The binder covers a patch of its target where a helix lies beside a strand, offering a mix of charged side chains, nonpolar side chains and exposed backbone. The target is a translation initiation factor SUI1 family protein from Chloroflexota, and the binder is a helical minibinder of 78 residues.

Target sequence: MSNNKTVWSSEEGDLRKKQSASHTKSLPPQQQTIYLHRETSGRNGTPVSLVKNLVLSAEDMKALAKKLKQQCGTGGTIKDGVIEIQGEHRQKIAEILMKLGYKVKIAGG

Starting binder sequence: DLARRFVRGWQEGLIERFQRDLEEAARREGIDEKVADNAAQEILLVLFQEKDPRRQVRWLRRILPLMRRDAEAARRAQ

Modelled complex:
Amino acid sequence: MSNNKTVWSSEEGDLRKKQSASHTKSLPPQQQTIYLHRETSGRNGTPVSLVKNLVLSAEDMKALAKKLKQQCGTGGTIKDGVIEIQGEHRQKIAEILMKLGYKVKIAGG
Amino acid sequence: DLARRFVRGWQEGLIERFQRDLEEAARREGIDEKVADNAAQEILLVLFQEKDPRRQVRWLRRILPLMRRDAEAARRAQ
């Protein structure tokens, strides 16, 4: 169903369709493609790894964020359905997600 | 060669270059996006399973030609 030509785009509208996580039922990992982006934070350009396009309940989202923070050894938060992990950890996050059964795309930028 | 390029980008943490190299290789082979996505997942599995860059190159040199052959066969079947 998904149009693969939009896979590499960070401006996909699917991320904006996420609503309150308290009412969302989790999809199985094999049915989700997760996008990993990098942004810089603040004036010093500190990298932040973004985990986008998750379809998880609030409980599962919190558990995943905790796992990612623990395994990356850093802080992070959940904002508008996106898990934010301090630092450049996209390679490690991809490994963790793929072990859990998710499909992962590392997008530019 | 392509295997060394993928491994170098991955090992150096040059993620955007790594992703561009994957996309360029898929474009040159004329494979559709679904086949290219599956190939990228298999390449990532090698990079996660094997951490030694020399062994990563050796594994990718073995599997990339097979992926190319499978992609060509799938294209002909369409």

All structures and changes in binding described here come from computation, not experiment. Each mutant is built on and compared with the parent, meaning the best design so far.

## Mutant 1

On binder helix 3, Lys34 has no stable contact, Gln41 rests on target Met98 and hydrogen-bonds to the Val104 backbone, and Phe48 covers target Ala94, Glu95 and Met98. Would K34Y+Q41D+F48H hurt the binder's grip?

Result: Yes, predicted binding is far weaker, with no reliable pose. Aspartate may be too short to reach the backbone and histidine too polar for the helix, but their effects cannot be separated.

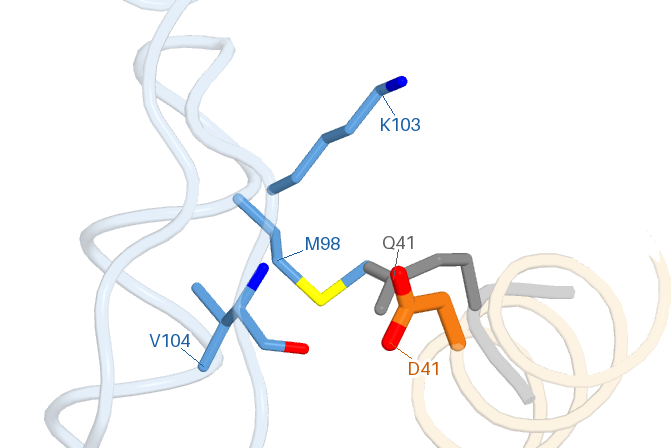
Q41D overlaid on the parent's pose near target Met98, Lys103 and Val104, with the old side chain gray, the new one orange and target residues blue. Throughout, dashed lines are the polar contacts of just the one model drawn; some don't hold up in repeat predictions, and the text doesn't count them.

## Mutant 2

Glu23, on binder helix 2, makes no lasting contact with the target. What do you predict E23F does to complex formation?

Result: Complex formation is predicted to be strongly disfavoured, and the binder's placement becomes uncertain. The contacts do not explain this loss.

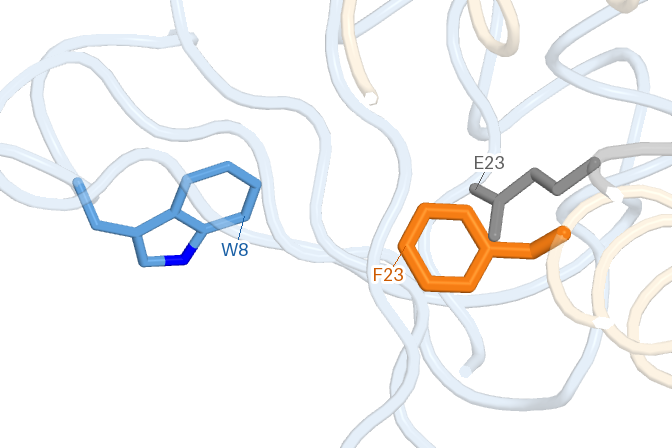
E23F with target Trp8.

## Mutant 3

Binder Gln19 lies against target Ile106, binder Leu44 against target Met98, and Lys51 in a binder loop forms a salt bridge with target Glu95. If we introduce Q19L+L44T+K51W, should we expect improvement?

Result: No, expect a steep decline, with no dependable pose. Losing the charge pair and shrinking the nonpolar cover on Met98 could both contribute.

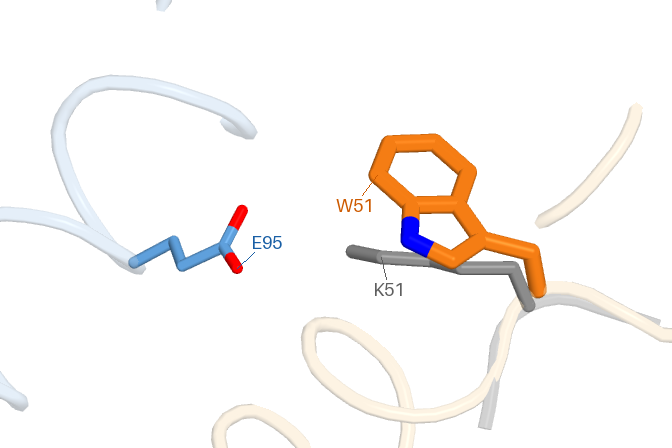
K51W overlaid on the parent's pose, with target Glu95.

## Mutant 4

Leu14 sits in a binder loop without a steady contact, while Leu45 on helix 3 meets target Met98. Would L14G+L45M loosen the binder's hold?

Result: No, predicted binding improves greatly, and this mutant becomes the parent. Met45 stays on Met98, Gly14 grazes target Gln91, and the pose shifts. The backbone hydrogen bond to Gln91 passes from binder Trp10 to Ile15, and these residues leave target Ile106 and Arg90, respectively. Binder Gln19 gains contact with target Lys105 and a hydrogen bond to the Ile106 backbone. Glycine's backbone freedom or methionine's flexibility may let the binder settle differently.

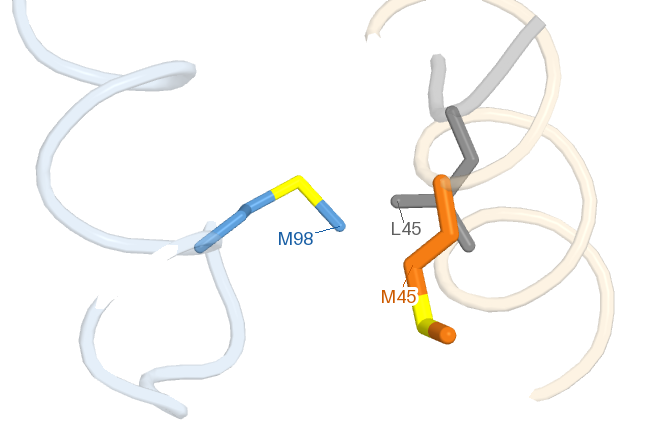
L45M with target Met98.

## Mutant 5

Glu16, on binder helix 2, forms a salt bridge with target Arg90. How do you expect E16R to affect complex formation?

Result: The complex is predicted to be much less favourable. Arg16 only brushes target Arg90, Ile106, Gly108 and Gly109. The likely cause is the charge reversal, which replaces attraction to Arg90 with repulsion.

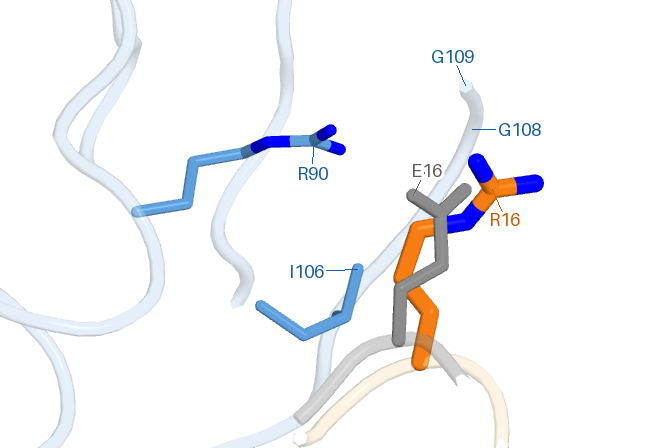
E16R with target Arg90, Ile106, Gly108 and Gly109.

## Mutant 6

Binder Glu23 just reaches target Lys105, binder Asp37 forms a salt bridge with that lysine, and binder Leu44 leans on target Met98. Should E23R+D37P+L44F improve the binder?

Result: No, expect a large decline, and no clear pose emerges. Proline removes the salt bridge and may distort helix 3, though the added positive charge and the bulkier ring are also suspects.

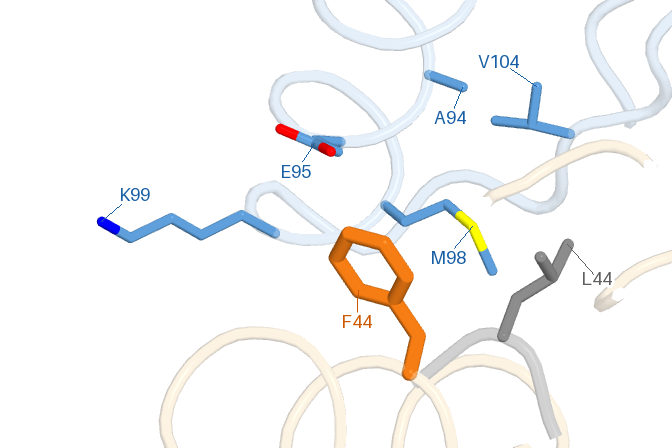
L44F with target Ala94, Glu95, Met98, Lys99 and Val104.

## Mutant 7

In this parent, binder Gln41 lies along target Lys103 and hydrogen-bonds to the Val104 backbone. Would Q41S hurt the grip?

Result: Yes, modelled binding weakens sharply. Ser41 merely skims target Met98, Lys103 and Val104, and binder Gln19 loses its packing against target Lys105. Serine can form hydrogen bonds but is probably too short to make this one.

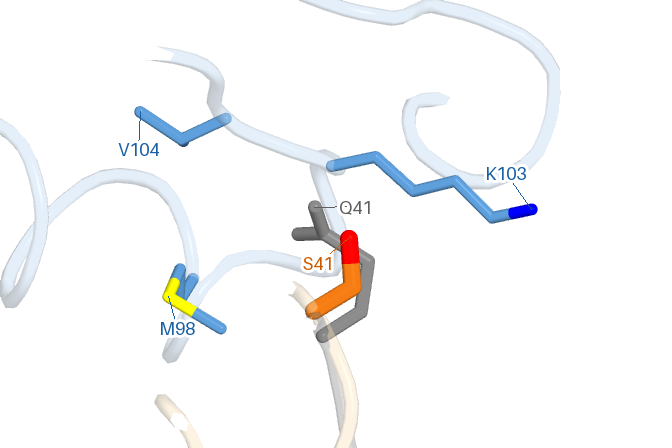
Q41S with target Met98, Lys103 and Val104.

## Mutant 8

On binder helix 3, Glu33 pairs with target Lys105, Leu44 touches target Met98, and Phe48 spans target Gln91, Ala94, Glu95 and Met98. What is your prediction for complex formation with E33Q+L44R+F48V?

Result: It is predicted to be heavily disfavoured, with no trustworthy placement. A lost salt bridge, a charge beside Met98 and a missing aromatic ring may all play a part.

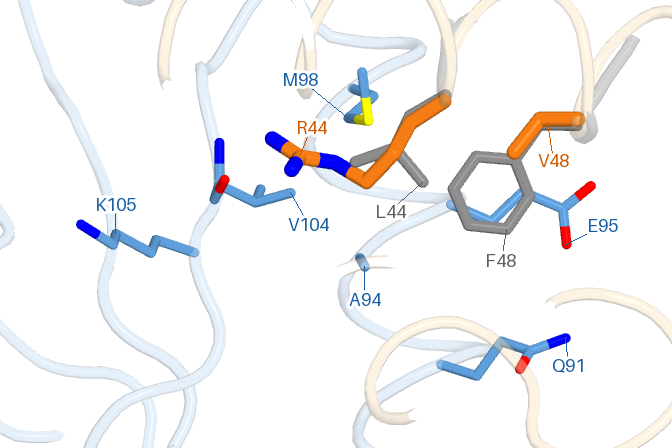
F48V+L44R overlaid on the parent's pose, with target Gln91, Ala94, Glu95, Met98, Val104 and Lys105.

## Mutant 9

Ala40, on binder helix 3, has no regular partner on the target. If we introduce A40F, should we expect a better binder?

Result: Yes, improvement is expected, and A40F is carried forward. Phe40 lightly touches target Val104 and Lys105, while that lysine loses its packing with binder Gln19 and its salt bridge with binder Glu33. The ring may fill space beside the strand, but such faint contacts do not fully explain the gain.

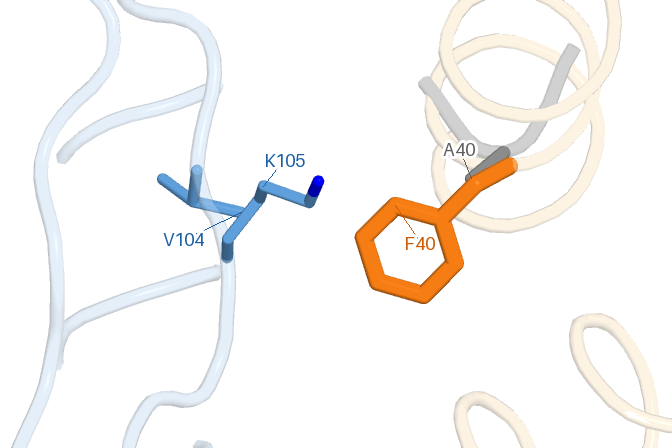
A40F with target Val104 and Lys105.

## Mutant 10

Leu66, on binder helix 4, does not engage the target. Would L66R weaken the binder's hold?

Result: No, predicted binding holds about steady, and the parent is kept. Arg66 makes no stable contact either, so the position is probably too remote to matter.

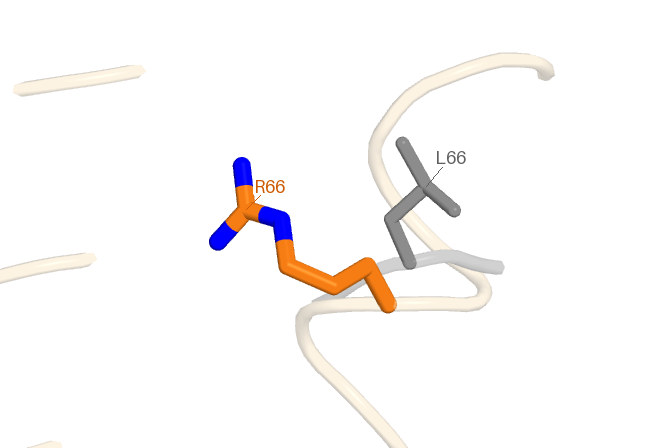
L66R, with no target residue close enough to draw.

## Mutant 11

On binder helix 3, Ala36 lacks a steady contact, while Phe48 covers target Gln91, Ala94, Glu95 and Met98. How should A36R+F48L affect complex formation?

Result: It is predicted to be strongly disfavoured. Arg36 brings a positive charge near target Lys105, and Leu48 retains packing only with Glu95. Repulsion and reduced coverage plausibly add together.

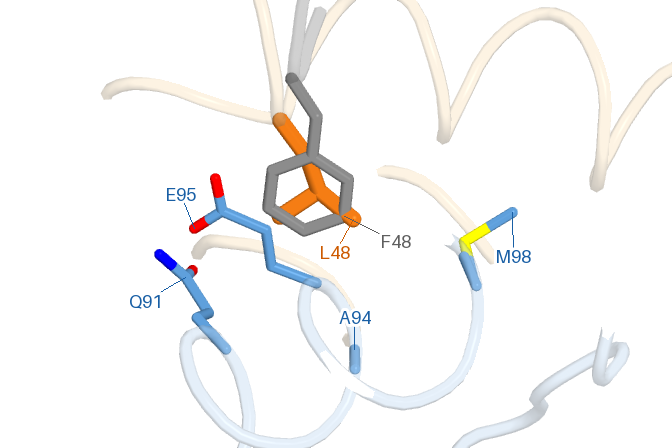
F48L with target Gln91, Ala94, Glu95 and Met98.

## Mutant 12

Trp59, on binder helix 4, has no persistent target contact. Should we expect W59A to improve the binder?

Result: No, expect no meaningful change, so the parent stays. Ala59 is also clear of the target, suggesting that the modelled interface does not depend on this large ring.

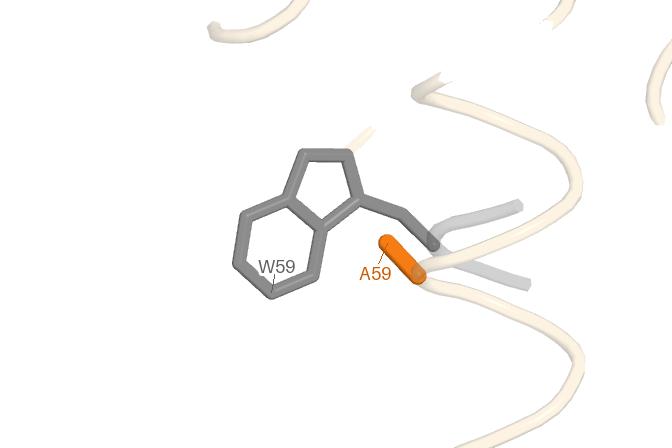
W59A, with no target residue near enough to show.

## Mutant 13

Binder Glu16 offers its negative charge to target Arg90 in a salt bridge. Would E16W hurt the grip?

Result: Yes, computed binding is far weaker. Trp16 settles against target Gly109, and the salt bridge is gone. Since both arginine and tryptophan fare badly here, the charge pair appears to be what counts.

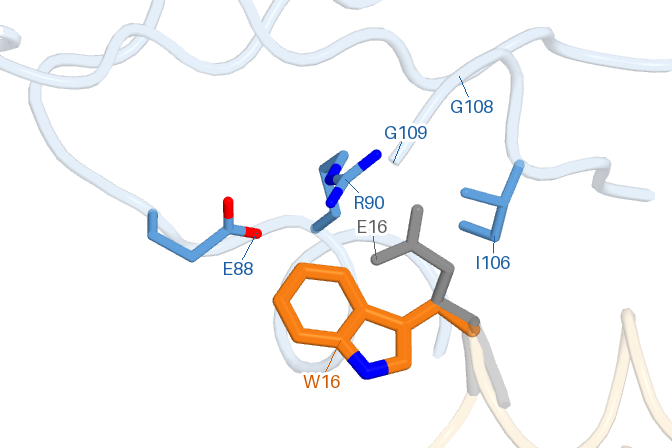
E16W with target Glu88, Arg90, Ile106, Gly108 and Gly109.

## Mutant 14

Ile15, on binder helix 2, contacts target Gln91 and Ile106 and makes a backbone hydrogen bond to Gln91. Binder Leu22 and Leu66 have no steady contacts. What do you predict for complex formation with I15M+L22F+L66R?

Result: It is predicted to be favoured, and all three mutations enter the parent. Met15 keeps the old contacts and adds target Ala94, Val104 and Lys105, while Phe22 and Arg66 stay off the target. Binder Glu16 now packs against target Ile106, and binder Gln19 and Phe40 against Lys105, though binder Trp10 leaves Gln91. Methionine's reach is a plausible cause. L66R alone changes little, but a contribution from L22F cannot be excluded.

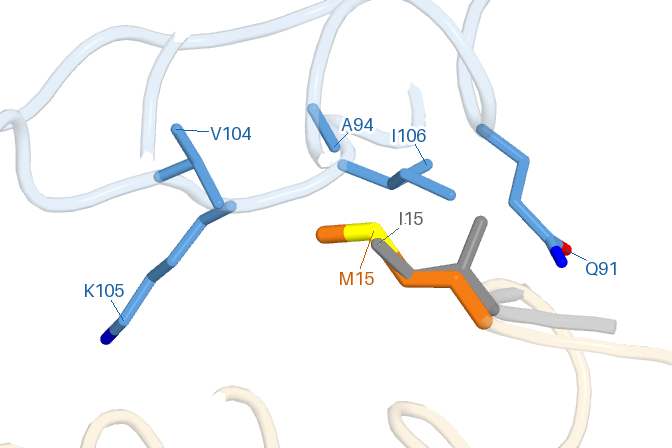
I15M with target Gln91, Ala94, Val104, Lys105 and Ile106.

## Mutant 15

Binder Met15 bridges the target's helix and strand, Gln41 holds target Lys103 and the Val104 backbone, and Phe48 covers the target helix. If we introduce M15I+Q41F+F48M, should the binder improve?

Result: No, expect a decline. Ile15 keeps the backbone hydrogen bond but loses packing with target Gln91 and Lys105. Phe41 lies along target Lys103, Val104 and Lys105 without a hydrogen bond. Met48 reaches only target Glu95 and Met98, and binder Met45 leaves Met98. The new strand packing apparently cannot repay these losses.

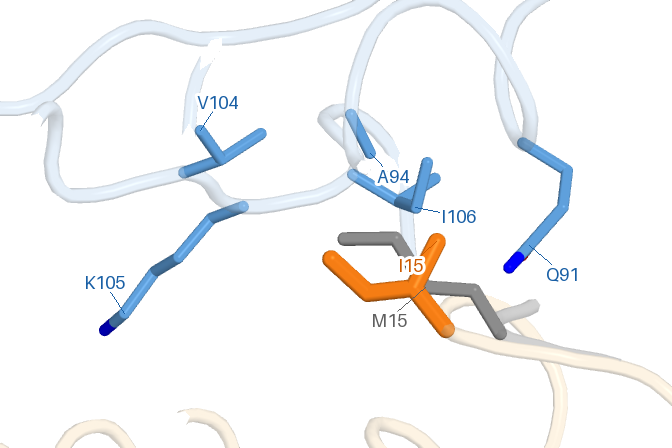
M15I with target Gln91, Ala94, Val104, Lys105 and Ile106.

## Mutant 16

The ring of binder Phe48 rests across target Gln91, Ala94, Glu95 and Met98. Would F48Q loosen the binder's hold?

Result: Yes, predicted binding falls steeply, leaving no well-defined pose. A polar amide is probably a poor substitute for a broad nonpolar face against this helix.

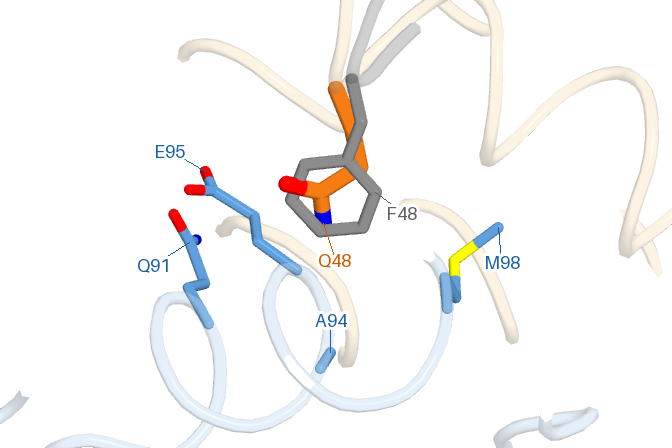
F48Q with target Gln91, Ala94, Glu95 and Met98.

## Mutant 17

Consider binder Phe48 again, with the same contacts on the target helix. What should F48L alone do to complex formation?

Result: It is predicted to be disfavoured. Leu48 keeps target Gln91, Ala94 and Glu95 but misses Met98, while binder Trp10 regains Gln91. The loss is milder than with glutamine, suggesting that nonpolar character helps and the ring's breadth helps further.

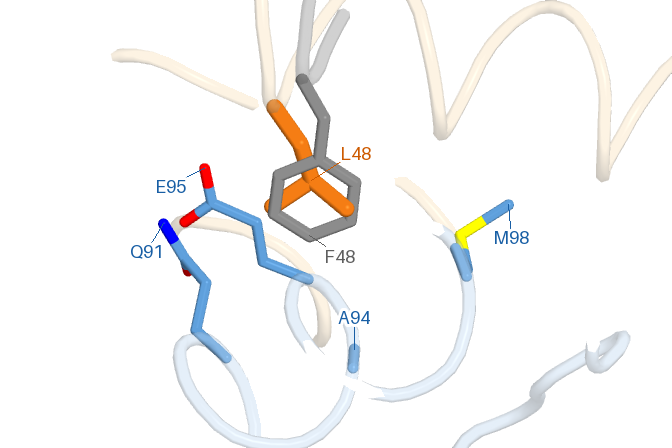
F48L with target Gln91, Ala94, Glu95 and Met98.

## Mutant 18

Binder Gln19 contacts target Lys105 and Ile106, and binder Gln41 contacts target Lys103. They hydrogen-bond to the target backbone at Ile106 and Val104, respectively. Should we expect Q19E+Q41W to improve the binder?

Result: No, expect a large decline, with no credible pose. Glutamate lacks glutamine's hydrogen-bond donor and tryptophan has a very different shape, so both links to the strand may be lost.

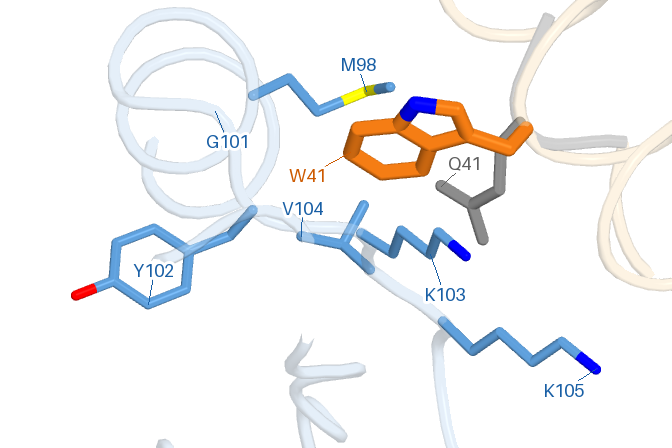
Q41W overlaid on the parent's pose, with target Met98 and Gly101 through Lys105.

## What this target wants

The best design overall is mutant 14, which carries L14G+I15M+L22F+A40F+L45M+L66R. It is predicted to bind far better than the start, and its interface is modelled with confidence.

Final binder sequence: DLARRFVRGWQEGGMERFQRDFEEAARREGIDEKVADNAFQEILMVLFQEKDPRRQVRWLRRILPRMRRDAEAARRAQ

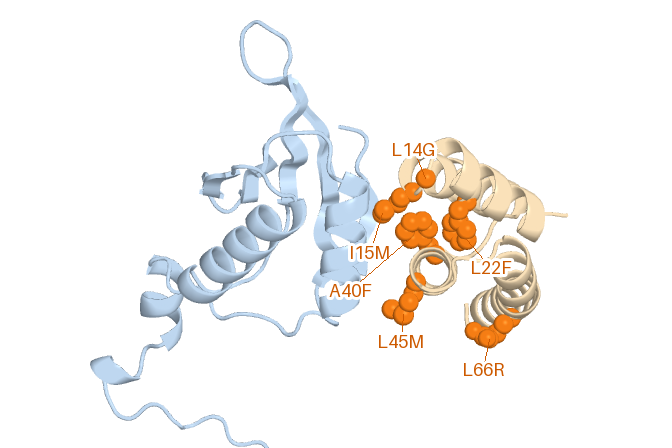
The whole final complex, with the target pale blue, the binder pale orange and side chains that differ from the start as orange spheres.

The predictions favour nonpolar cover on the target helix: an aromatic ring at binder position 48 across Gln91, Ala94, Glu95 and Met98, with binder Leu44 and Met45 also against Met98. A long, flexible Met15 spans helix and strand next to Gly14, although the gains involving positions 14, 15 and 45 come only from combined mutations.

Along the target strand, they favour glutamines at binder positions 19 and 41 that reach the backbone, and phenylalanine at 40 beside target Lys105. Acidic side chains at binder positions 16 and 37 complement target Arg90 and Lys105, with the clearer evidence for Glu16.

The predictions argue against positive charges near those basic residues, smaller or polar side chains at binder position 48, a shortened side chain at 41 and, for unclear reasons, phenylalanine at 23. Binder positions 59 and 66 appear to tolerate the substitutions tried.